The target was the DUF6894 domain-containing protein from Sphingomonas.

Target sequence: MPSYHIELRTHDRVWETLDIDRENQTDLRIEVARFVGELLRDHAGKIWEDKDWRVDVTDQSGLILFVMQLFVTDSAAAIPMRR

Starting antibody Fv, numbered sequentially along each chain: VH: QVQLPESGPRLVKPSETLSLTCSVSGESISRRYVAWTWIRQHPGKGLEWIGNIDYEGKTNYSPSLKTRLTISIDTSKNQFYLRLNSATAADTAVYYCARGRGRFFSSSNGGARMDVWGQGTTVTVSS VL: DIVMTQSPLSLPVTPGEPASISCRSSQSLQHSNGVYRLDWYLQKPGQSPQLLIYLASNRASGVPDRFSGSGSGTYFTLKISRVEAEDVGVYYCMQRIQFPPTFGQGTKVEIK

Predicted structure:
Amino acid sequence: MPSYHIELRTHDRVWETLDIDRENQTDLRIEVARFVGELLRDHAGKIWEDKDWRVDVTDQSGLILFVMQLFVTDSAAAIPMRR
Amino acid sequence: QVQLPESGPRLVKPSETLSLTCSVSGESISRRYVAWTWIRQHPGKGLEWIGNIDYEGKTNYSPSLKTRLTISIDTSKNQFYLRLNSATAADTAVYYCARGRGRFFSSSNGGARMDVWGQGTTVTVSS
Amino acid sequence: DIVMTQSPLSLPVTPGEPASISCRSSQSLQHSNGVYRLDWYLQKPGQSPQLLIYLASNRASGVPDRFSGSGSGTYFTLKISRVEAEDVGVYYCMQRIQFPPTFGQGTKVEIK
Repeated sequence: MPSYHIELRTHDRVWETLDIDRENQTDLRIEVARFVGELLRDHAGKIWEDKDWRVDVTDQSGLILFVMQLFVTDSAAAIPMRR
Repeated sequence: QVQLPESGPRLVKPSETLSLTCSVSGESISRRYVAWTWIRQHPGKGLEWIGNIDYEGKTNYSPSLKTRLTISIDTSKNQFYLRLNSATAADTAVYYCARGRGRFFSSSNGGARMDVWGQGTTVTVSS
Repeated sequence: DIVMTQSPLSLPVTPGEPASISCRSSQSLQHSNGVYRLDWYLQKPGQSPQLLIYLASNRASGVPDRFSGSGSGTYFTLKISRVEAEDVGVYYCMQRIQFPPTFGQGTKVEIK
């Protein structure tokens, strides 16, 4: 069963990883999305501090197969507000 | 808040089986991407990784202990267990359970970070 | 097994001053570019260990920013920018690049 390496990074710092075995890439994509969803749940404040999360998914050779990116930003009208 | 109290007999006779329970509260033991881990600390010494079991029931055992070691899980009780057969005085230690995060197991990987620990339980192996 | 060697083994400190602990591994802890499988734990007197730093440089949840980790390859450092009285205890590094995971022997930090 093929192995894949998932790295989640903010501003070039990797702060979370996952190693996972899956037979096909459809199942891999779903599982990676599920993992990211659990990280959002556990770290809901962190995404607003970080502003972006980049998820790289690589195979055993180090080839990036796909990327997920999450971005958050305030609207320009709301930027002076503290809340 | 996740808590991991350990329990079991404090005194074990040589050649008998050391058996411990870790009760997981505040989270399901079936939670994905978690490895439930046992670590021990010998008197006046450092930490030694024992083994773990993941949410799919796969186990990884320290090579020095694997011939005597069984780690198991009971999802209905939200508990995981340590059994160490043929105990000797060298098994006297404080035993911790811990929650492992940030990696899943393949035969080539060294494990997870332990982000939550139990309070520890002292087990003495003595006649 | 990968041997983890910490220095110093005992570190007396004065509150308010910086402190630094090193950890050397017998083999590279590099998993991928910029990713090192090295964690730091603190065991305060009478307590269980607690995670401080993971993947060499990431602070665990709730860990003050006076703690920082750095390093690469086989040499890693934990720094405390200004030691507080609550920082006393034994610090352990742990590698998890190769099975089984192994700990350093510990560095005891105490108020002098």

Nothing was measured in the lab, so all structures and effects on binding here are computed predictions.

The first round made the heavy-chain replacements Arg103→Gly/Ala112→Ser in CDR-H3. Arg103 had formed a salt bridge with target Asp19, while Ala112 had no stable contact. Predicted binding was stronger, and both were kept. Gly103 only grazed target Leu18 and Asp19, Ser112 stayed off the target, and light-chain Asn33 gained a hydrogen bond to target Glu7. Glycine may have let the loop settle more comfortably, but the two replacements were not tested apart.

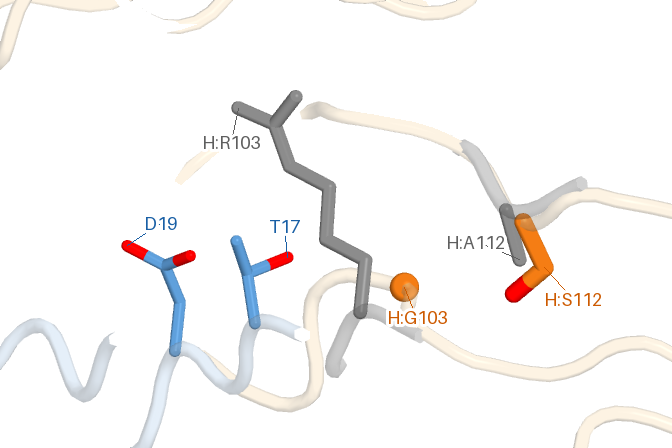
Heavy-chain Arg103→Gly/Ala112→Ser near target Thr17 and Asp19, with old side chains in gray, new ones in orange and target residues in blue. These views use one predicted model apiece and draw its polar contacts as dashes; the text follows the consensus of the predictions, so the two can differ.

Next came heavy-chain Tyr33→Leu/Tyr55→His. Tyr33, in CDR-H1, had packed against target Leu18, Glu31, Phe35 and Glu38 and hydrogen-bonded to Glu31, including its backbone. Tyr55, in CDR-H2, had only brushed target Arg22 and Glu31. The modelled interaction got much weaker. Leu33 retained just the packing on Leu18 and Phe35, and His55 made no lasting contact. Leucine has no hydroxyl to offer Glu31, which probably contributed.

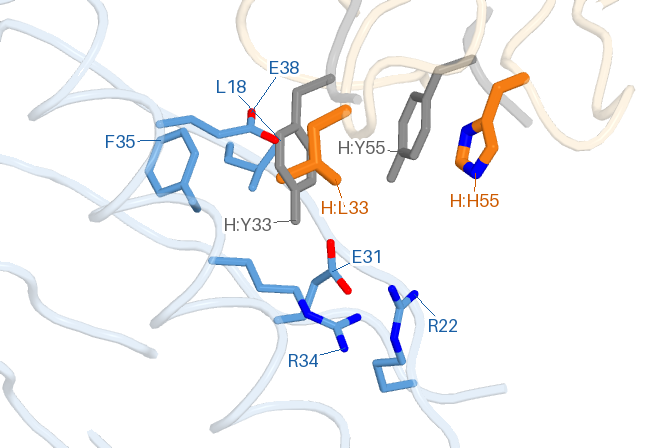
Heavy-chain Tyr33→Leu/Tyr55→His with target Leu18, Arg22, Glu31, Arg34, Phe35 and Glu38.

Round three tried heavy-chain Tyr33→Gly/Ser106→Pro, changing that same tyrosine and a CDR-H3 serine that had rested on target Ile20. This was predicted to impair binding severely. The complex could not be placed reliably, leaving no new contacts to interpret. Losing the ring and constraining the loop were both plausible causes.

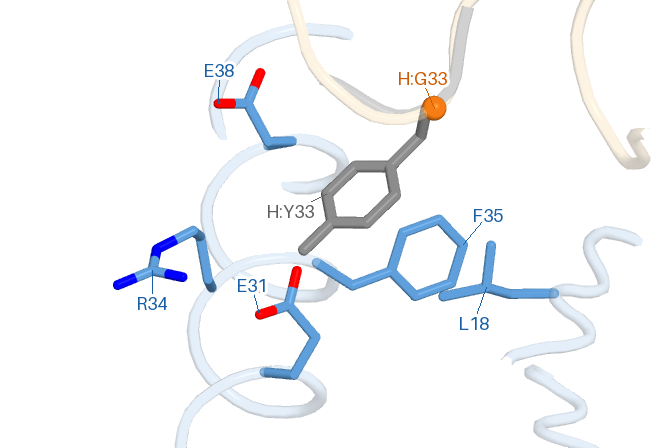
Heavy-chain Tyr33→Gly, laid onto the earlier design's pose, with target Leu18, Glu31, Arg34, Phe35 and Glu38.

Heavy-chain Tyr33→Lys was then tried alone, exchanging the ring that lay between the target's strand residue Leu18 and its helix for a flexible, positive chain. The variant was predicted to bind far worse. Lys33 formed a salt bridge with target Glu31 and still touched Leu18, but no longer packed on Phe35 or Glu38. Complementary charge apparently could not substitute for a broad ring with a polar tip.

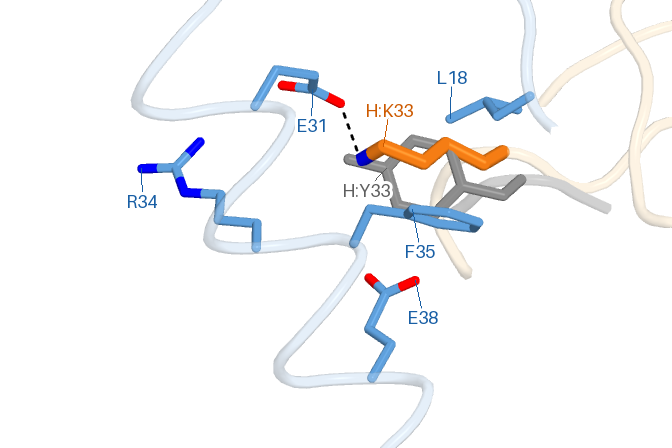
Heavy-chain Tyr33→Lys with target Leu18, Glu31, Arg34, Phe35 and Glu38.

Round five paired heavy-chain Gly102→Ile with light-chain Asn58→Leu. The backbone of Gly102 had hydrogen-bonded to target Thr17. Asn58, in CDR-L2, had hydrogen-bonded to target Arg13 and the Val14 backbone while leaning on Trp15. Predicted binding fell sharply, and no trustworthy pose emerged. Isoleucine may have crowded the loop, and leucine could not make the amide's hydrogen bonds, but their shares were unknown.

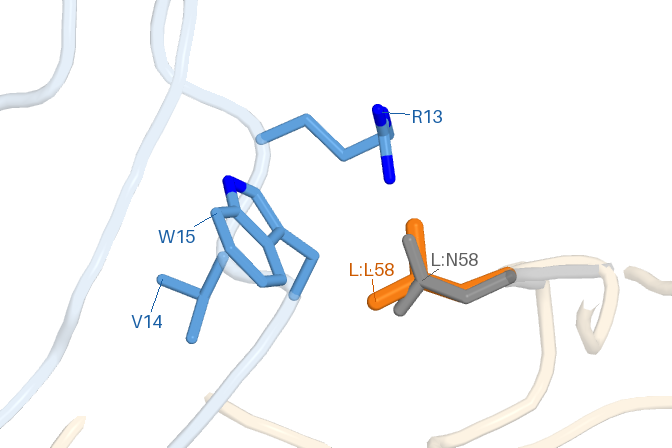
Light-chain Asn58→Leu, laid onto the earlier design's pose, with target Arg13, Val14 and Trp15.

Heavy-chain Arg31→Asp came next, with light-chain Asn33→Arg. Arg31 had made salt bridges to target Glu38 and Asp42, despite sitting near target Arg41. Asn33, in CDR-L1, had hydrogen-bonded to target His5 and Glu7. The pair was expected to hurt binding. Asp31 paired with Arg41 but now faced the like charges of Glu38 and Asp42, and Arg33 found no steady partner. The charge reversal probably suited this mostly acidic patch poorly.

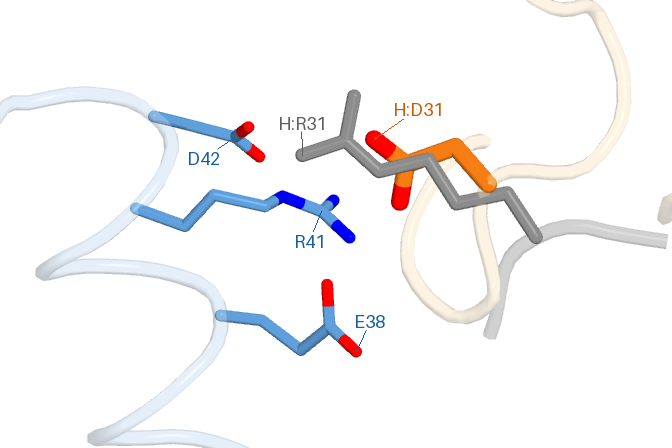
Heavy-chain Arg31→Asp with target Glu38, Arg41 and Asp42.

Round seven made light-chain Val35→Lys/Tyr54→Leu. Val35, in CDR-L1, had packed on target Val14, and the framework residue Tyr54 had packed on target Trp15 and hydrogen-bonded to its backbone. Predicted binding was about the same, so the best design so far stayed. The pose shifted: Lys35 reached target His5 and formed a salt bridge with Glu7, while Leu54 only skimmed Thr17. New contacts, including a salt bridge from heavy-chain Arg101 to target Glu16, may have offset the losses.

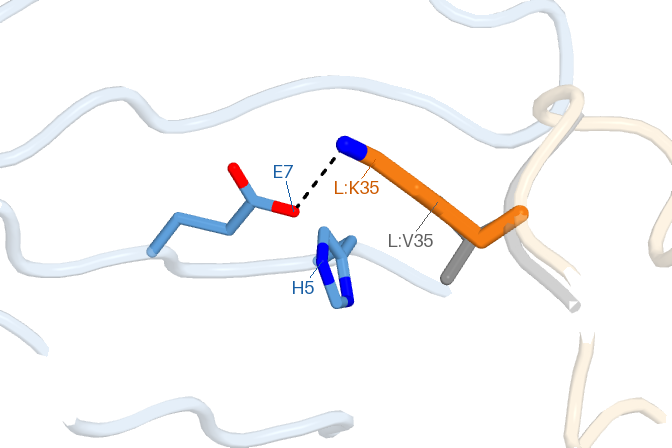
Light-chain Val35→Lys with target His5 and Glu7, the old binder laid onto the new pose.

Heavy-chain Arg31→Tyr/Tyr33→Leu changed both the arginine paired with target Glu38 and Asp42 and the tyrosine bonded to target Glu31. The modelled interaction became far weaker. No dependable pose was found, possibly because CDR-H1 had given up two ways of holding the target's helix at once.

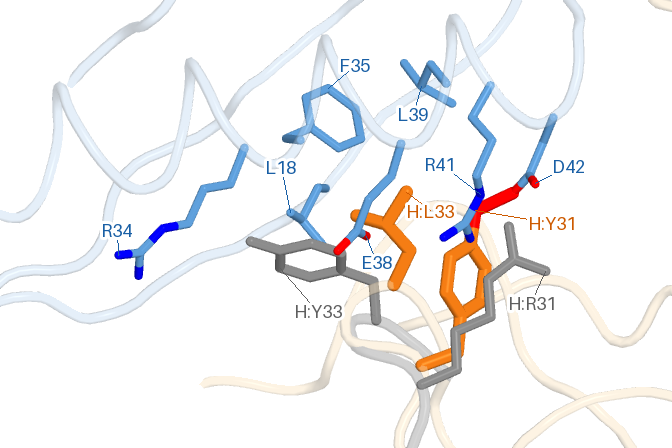
Heavy-chain Arg31→Tyr/Tyr33→Leu with target Leu18, Arg34, Phe35, Glu38, Leu39, Arg41 and Asp42.

Round nine made heavy-chain Phe104→Met/Ser106→Asn in CDR-H3, where Phe104 had rested on target Asp19 and Ser106 on target Ile20. This was predicted to improve binding, and both were carried forward. Met104 still lay on Asp19, and Asn106 hydrogen-bonded to target Ser3. Heavy-chain Phe105 gained packing on Ile20, and light-chain His31 gained hydrogen bonds to target His5 and Asp19, although some other hydrogen bonds disappeared. The loop seemed to fit the strands better, with neither replacement clearly responsible.

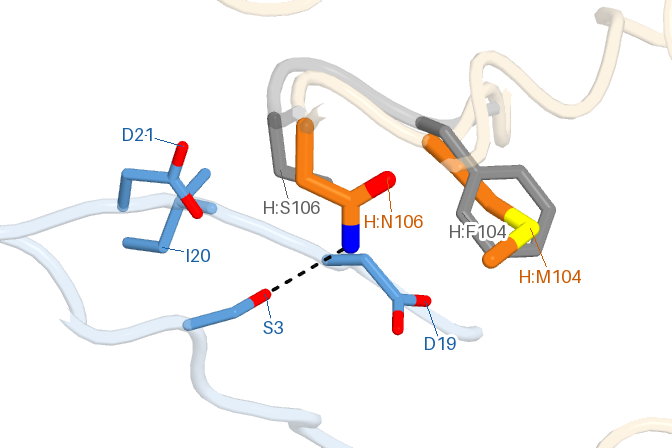
Heavy-chain Phe104→Met/Ser106→Asn with target Ser3, Asp19, Ile20 and Asp21.

Light-chain Asn33→Pro followed on its own. In the best design so far, Asn33 had packed on target His5 and hydrogen-bonded to target Thr58. The modelled interaction got stronger, and proline was kept. Pro33 had no stable contact, but neighbouring Ser32 gained hydrogen bonds to target His5 and Glu7, and light-chain Leu55 packed on target Trp15. The benefit was probably indirect, with proline's restricted backbone holding CDR-L1 in a useful shape.

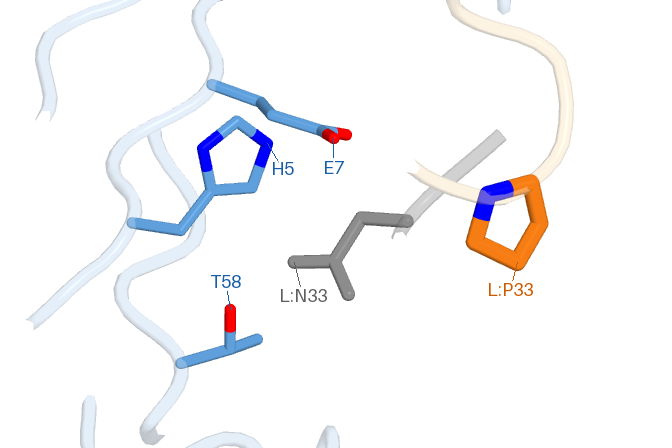
Light-chain Asn33→Pro with target His5, Glu7 and Thr58.

Round eleven tested heavy-chain Tyr33→Arg/Arg101→Thr. Tyr33 had retained its contacts with target Leu18 and the helix, and Arg101, in CDR-H3, had formed a salt bridge with target Asp42. The design was predicted to bind worse. Arg33 packed on Leu18, Phe35 and Glu38 and made salt bridges with Glu31 and Glu38, while Thr101 lost touch with the target. Arginine may have imitated the ring in part, but the new charge pairs did not make up for the combined losses.

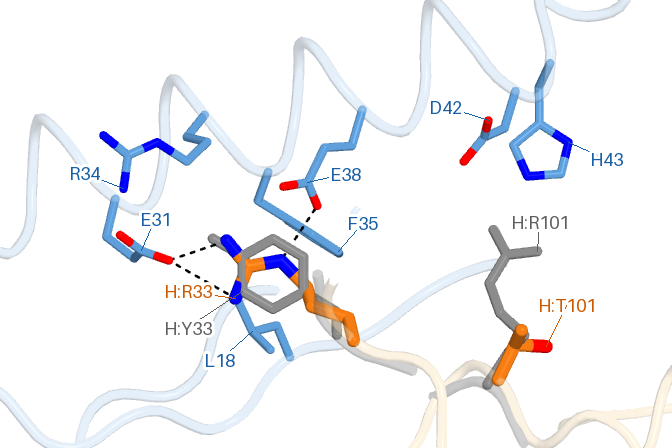
Heavy-chain Tyr33→Arg/Arg101→Thr with target Leu18, Glu31, Arg34, Phe35, Glu38, Asp42 and His43.

Heavy-chain Met104→Phe/Ser108→Glu restored the original residue over target Asp19 and changed a serine that had no regular contact. Predicted binding was weaker. Phe104 still packed on Asp19, and Glu108 hardly reached target Gln60. Heavy-chain Asn106 traded its hydrogen bond to target Ser3 for packing along Asp19, Ile20 and Asp21. Either the stiffer ring or an added negative charge near an acidic surface could have been responsible.

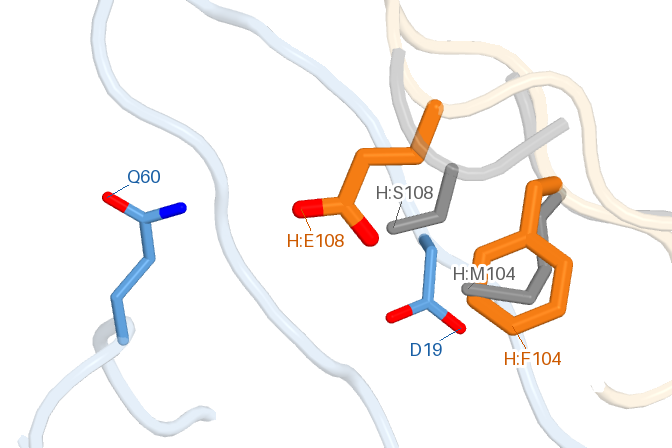
Heavy-chain Met104→Phe/Ser108→Glu with target Asp19 and Gln60.

Round thirteen combined heavy-chain Arg113→His with light-chain Asn58→Tyr. Arg113, in CDR-H3, had made a salt bridge to target Glu16. Asn58 had packed on target Arg13 and Trp15 and hydrogen-bonded to the Val14 backbone. The combination was expected to hurt binding badly. His113, shorter and mostly neutral, scarcely met Glu16. Tyr58 stayed on Trp15 and hydrogen-bonded to target Lys46, but lost the backbone bond. Both losses may have mattered.

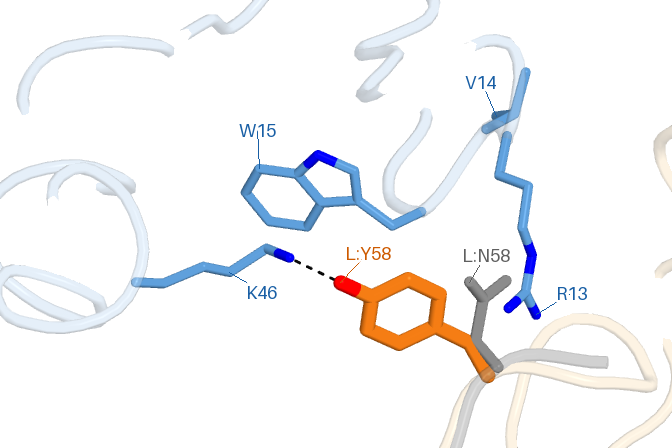
Light-chain Asn58→Tyr with target Arg13, Val14, Trp15 and Lys46.

The next replacement was heavy-chain Gly102→Arg, at a position that by then only lightly touched target Glu16 and Thr17. Predicted binding was much weaker. Arg102 packed on target Glu16 and Phe35 and formed a salt bridge with Glu16, but heavy-chain Asn106 lost its bond to target Ser3 and light-chain Tyr54 its packing on target Trp15. Together with the earlier isoleucine variant, this suggested a need for glycine's small size or backbone freedom.

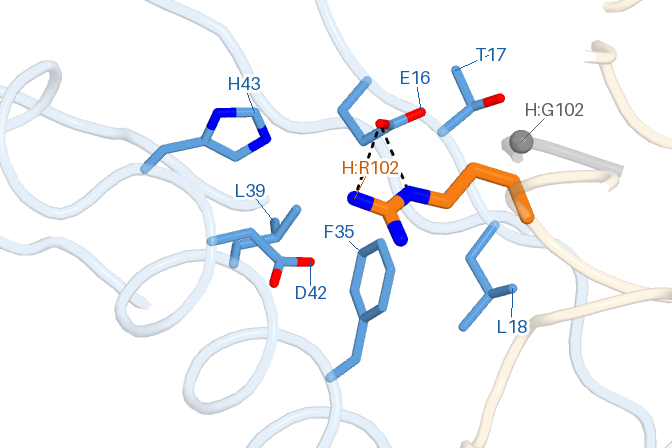
Heavy-chain Gly102→Arg with target Glu16, Thr17, Leu18, Phe35, Leu39, Asp42 and His43.

Round fifteen made heavy-chain Phe105→Arg. Phe105 had covered target Leu18 and Ile20 and shared a backbone-to-backbone hydrogen bond with Asp19. The replacement was predicted to impair binding. Arg105 lay on Asp19 and made a salt bridge to target Asp21, giving up the hydrophobic packing and the backbone bond, and several light-chain contacts vanished too. An exposed charge pair was probably a poor trade for burying nonpolar surface.

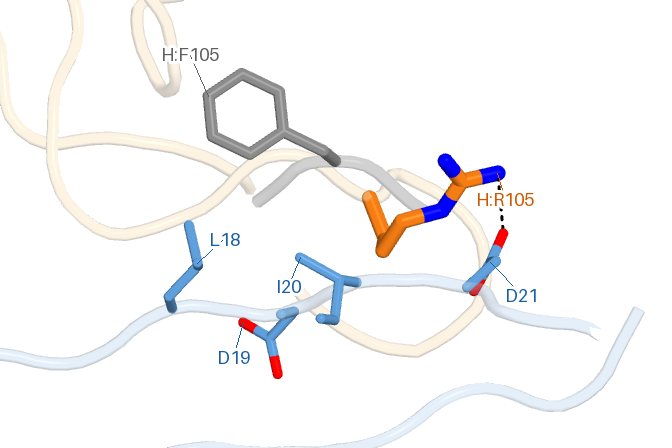
Heavy-chain Phe105→Arg with target Leu18, Asp19, Ile20 and Asp21.

Heavy-chain Arg31→Lys was then paired with light-chain Val35→Ile. Arg31 had bridged to target Glu38 and Asp42, and Val35 had packed on target Val14. The modelled interaction was essentially unchanged, and neither was adopted. Lys31 kept those salt bridges, suggesting that positive charge was the main requirement there. Ile35 added packing on target Glu7, while light-chain Ser32 and Leu55 lost their respective contacts with target His5 and Trp15.

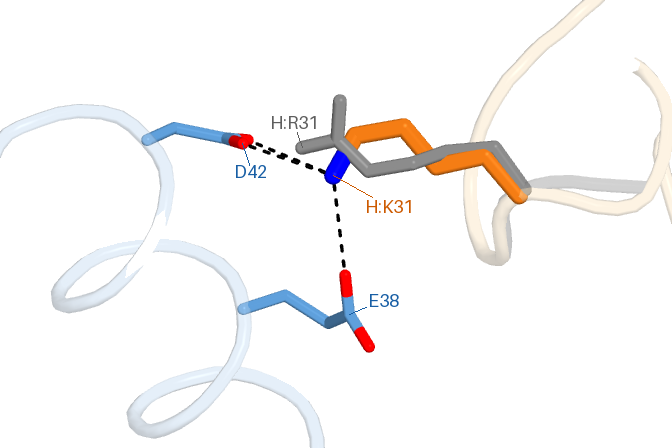
Heavy-chain Arg31→Lys with target Glu38 and Asp42.

Round seventeen joined heavy-chain Asn106→Leu to light-chain Asn58→Trp. The former had hydrogen-bonded to target Ser3, and the latter had sat against target Arg13, Val14 and Trp15. This variant was predicted to bind worse. Leu106 packed on target Asp19 and Ile20 instead of bonding to Ser3. Trp58 kept the Val14 backbone bond and extended its packing to target Thr10, but light-chain Tyr54 lost its packing on Trp15. The added bulk may have disturbed neighbouring contacts.

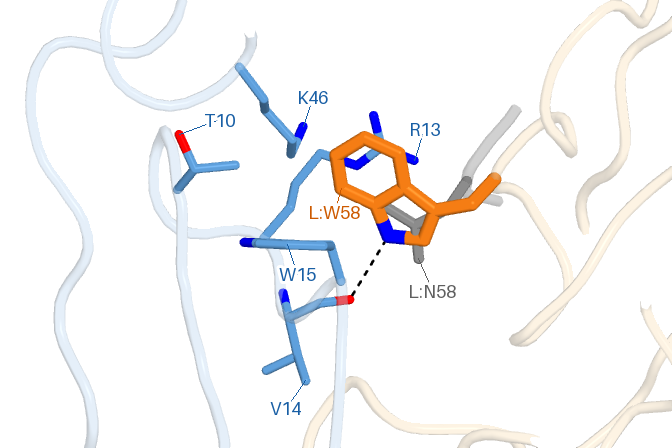
Light-chain Asn58→Trp with target Thr10, Arg13, Val14, Trp15 and Lys46.

Heavy-chain Arg32→Ser altered a CDR-H1 residue that had formed a salt bridge with target Glu31 and packed on Arg34, close to the positive charges of both Arg34 and target Arg22. The modelled interaction weakened greatly. Ser32 made no steady contact, so the salt bridge and packing had apparently outweighed any repulsion.

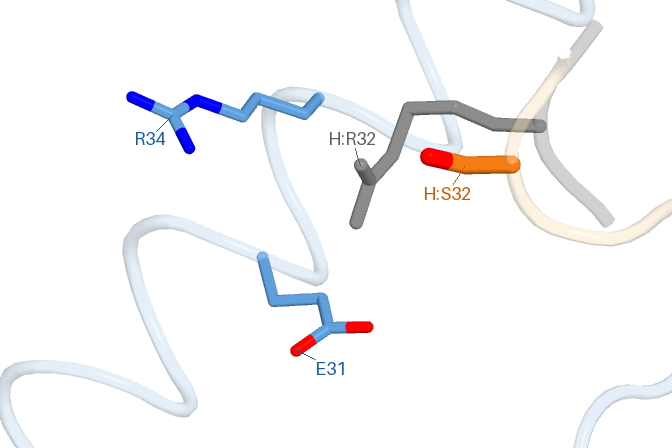
Heavy-chain Arg32→Ser with target Glu31 and Arg34.

The best design overall came from round ten and carried heavy-chain Arg103→Gly/Phe104→Met/Ser106→Asn/Ala112→Ser plus light-chain Asn33→Pro. It was predicted to bind far better than the start, with a confidently modelled interface.

Final sequence: VH: QVQLPESGPRLVKPSETLSLTCSVSGESISRRYVAWTWIRQHPGKGLEWIGNIDYEGKTNYSPSLKTRLTISIDTSKNQFYLRLNSATAADTAVYYCARGRGGMFNSSNGGSRMDVWGQGTTVTVSS VL: DIVMTQSPLSLPVTPGEPASISCRSSQSLQHSPGVYRLDWYLQKPGQSPQLLIYLASNRASGVPDRFSGSGSGTYFTLKISRVEAEDVGVYYCMQRIQFPPTFGQGTKVEIK

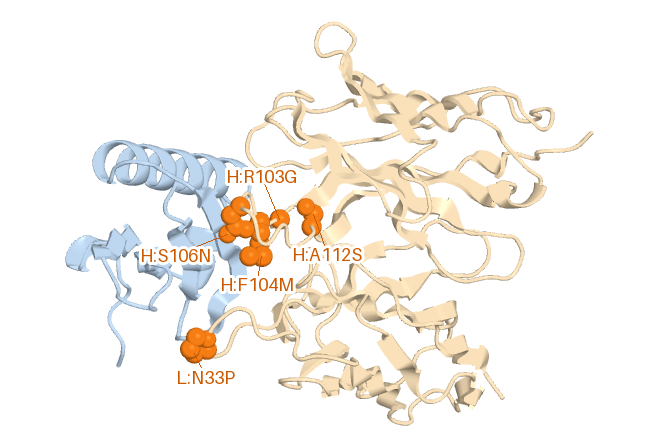
The whole final complex, with the target in pale blue, the binder in pale orange and side chains that differ from the start as orange spheres.

Against the target's helix, the predictions favored heavy-chain Tyr33, with its ring over Leu18 and Phe35 and hydrogen bonds to Glu31, and a long positive side chain at heavy-chain 32 for Glu31. Heavy-chain 31 accepted arginine or lysine for Glu38 and Asp42. Heavy-chain Arg101 and Arg113, facing target Asp42 and Glu16, also looked worth keeping, though each was only changed alongside another residue.

Along the target's strands, the predictions favored glycine at heavy-chain 102 and a hydrophobic ring at 105 over Leu18 and Ile20, with Gly103, Met104 and Asn106 supported only in combinations. In the light chain they favored Pro33, beside a serine able to bond to target His5 and Glu7, and, less certainly, a small amide at 58 by the target's Val14 backbone. Light-chain 35 appeared tolerant. The main things to avoid were bulk at heavy-chain 102, removing positive charge opposite the acidic helix, and trading a well-packed aromatic ring for a new salt bridge.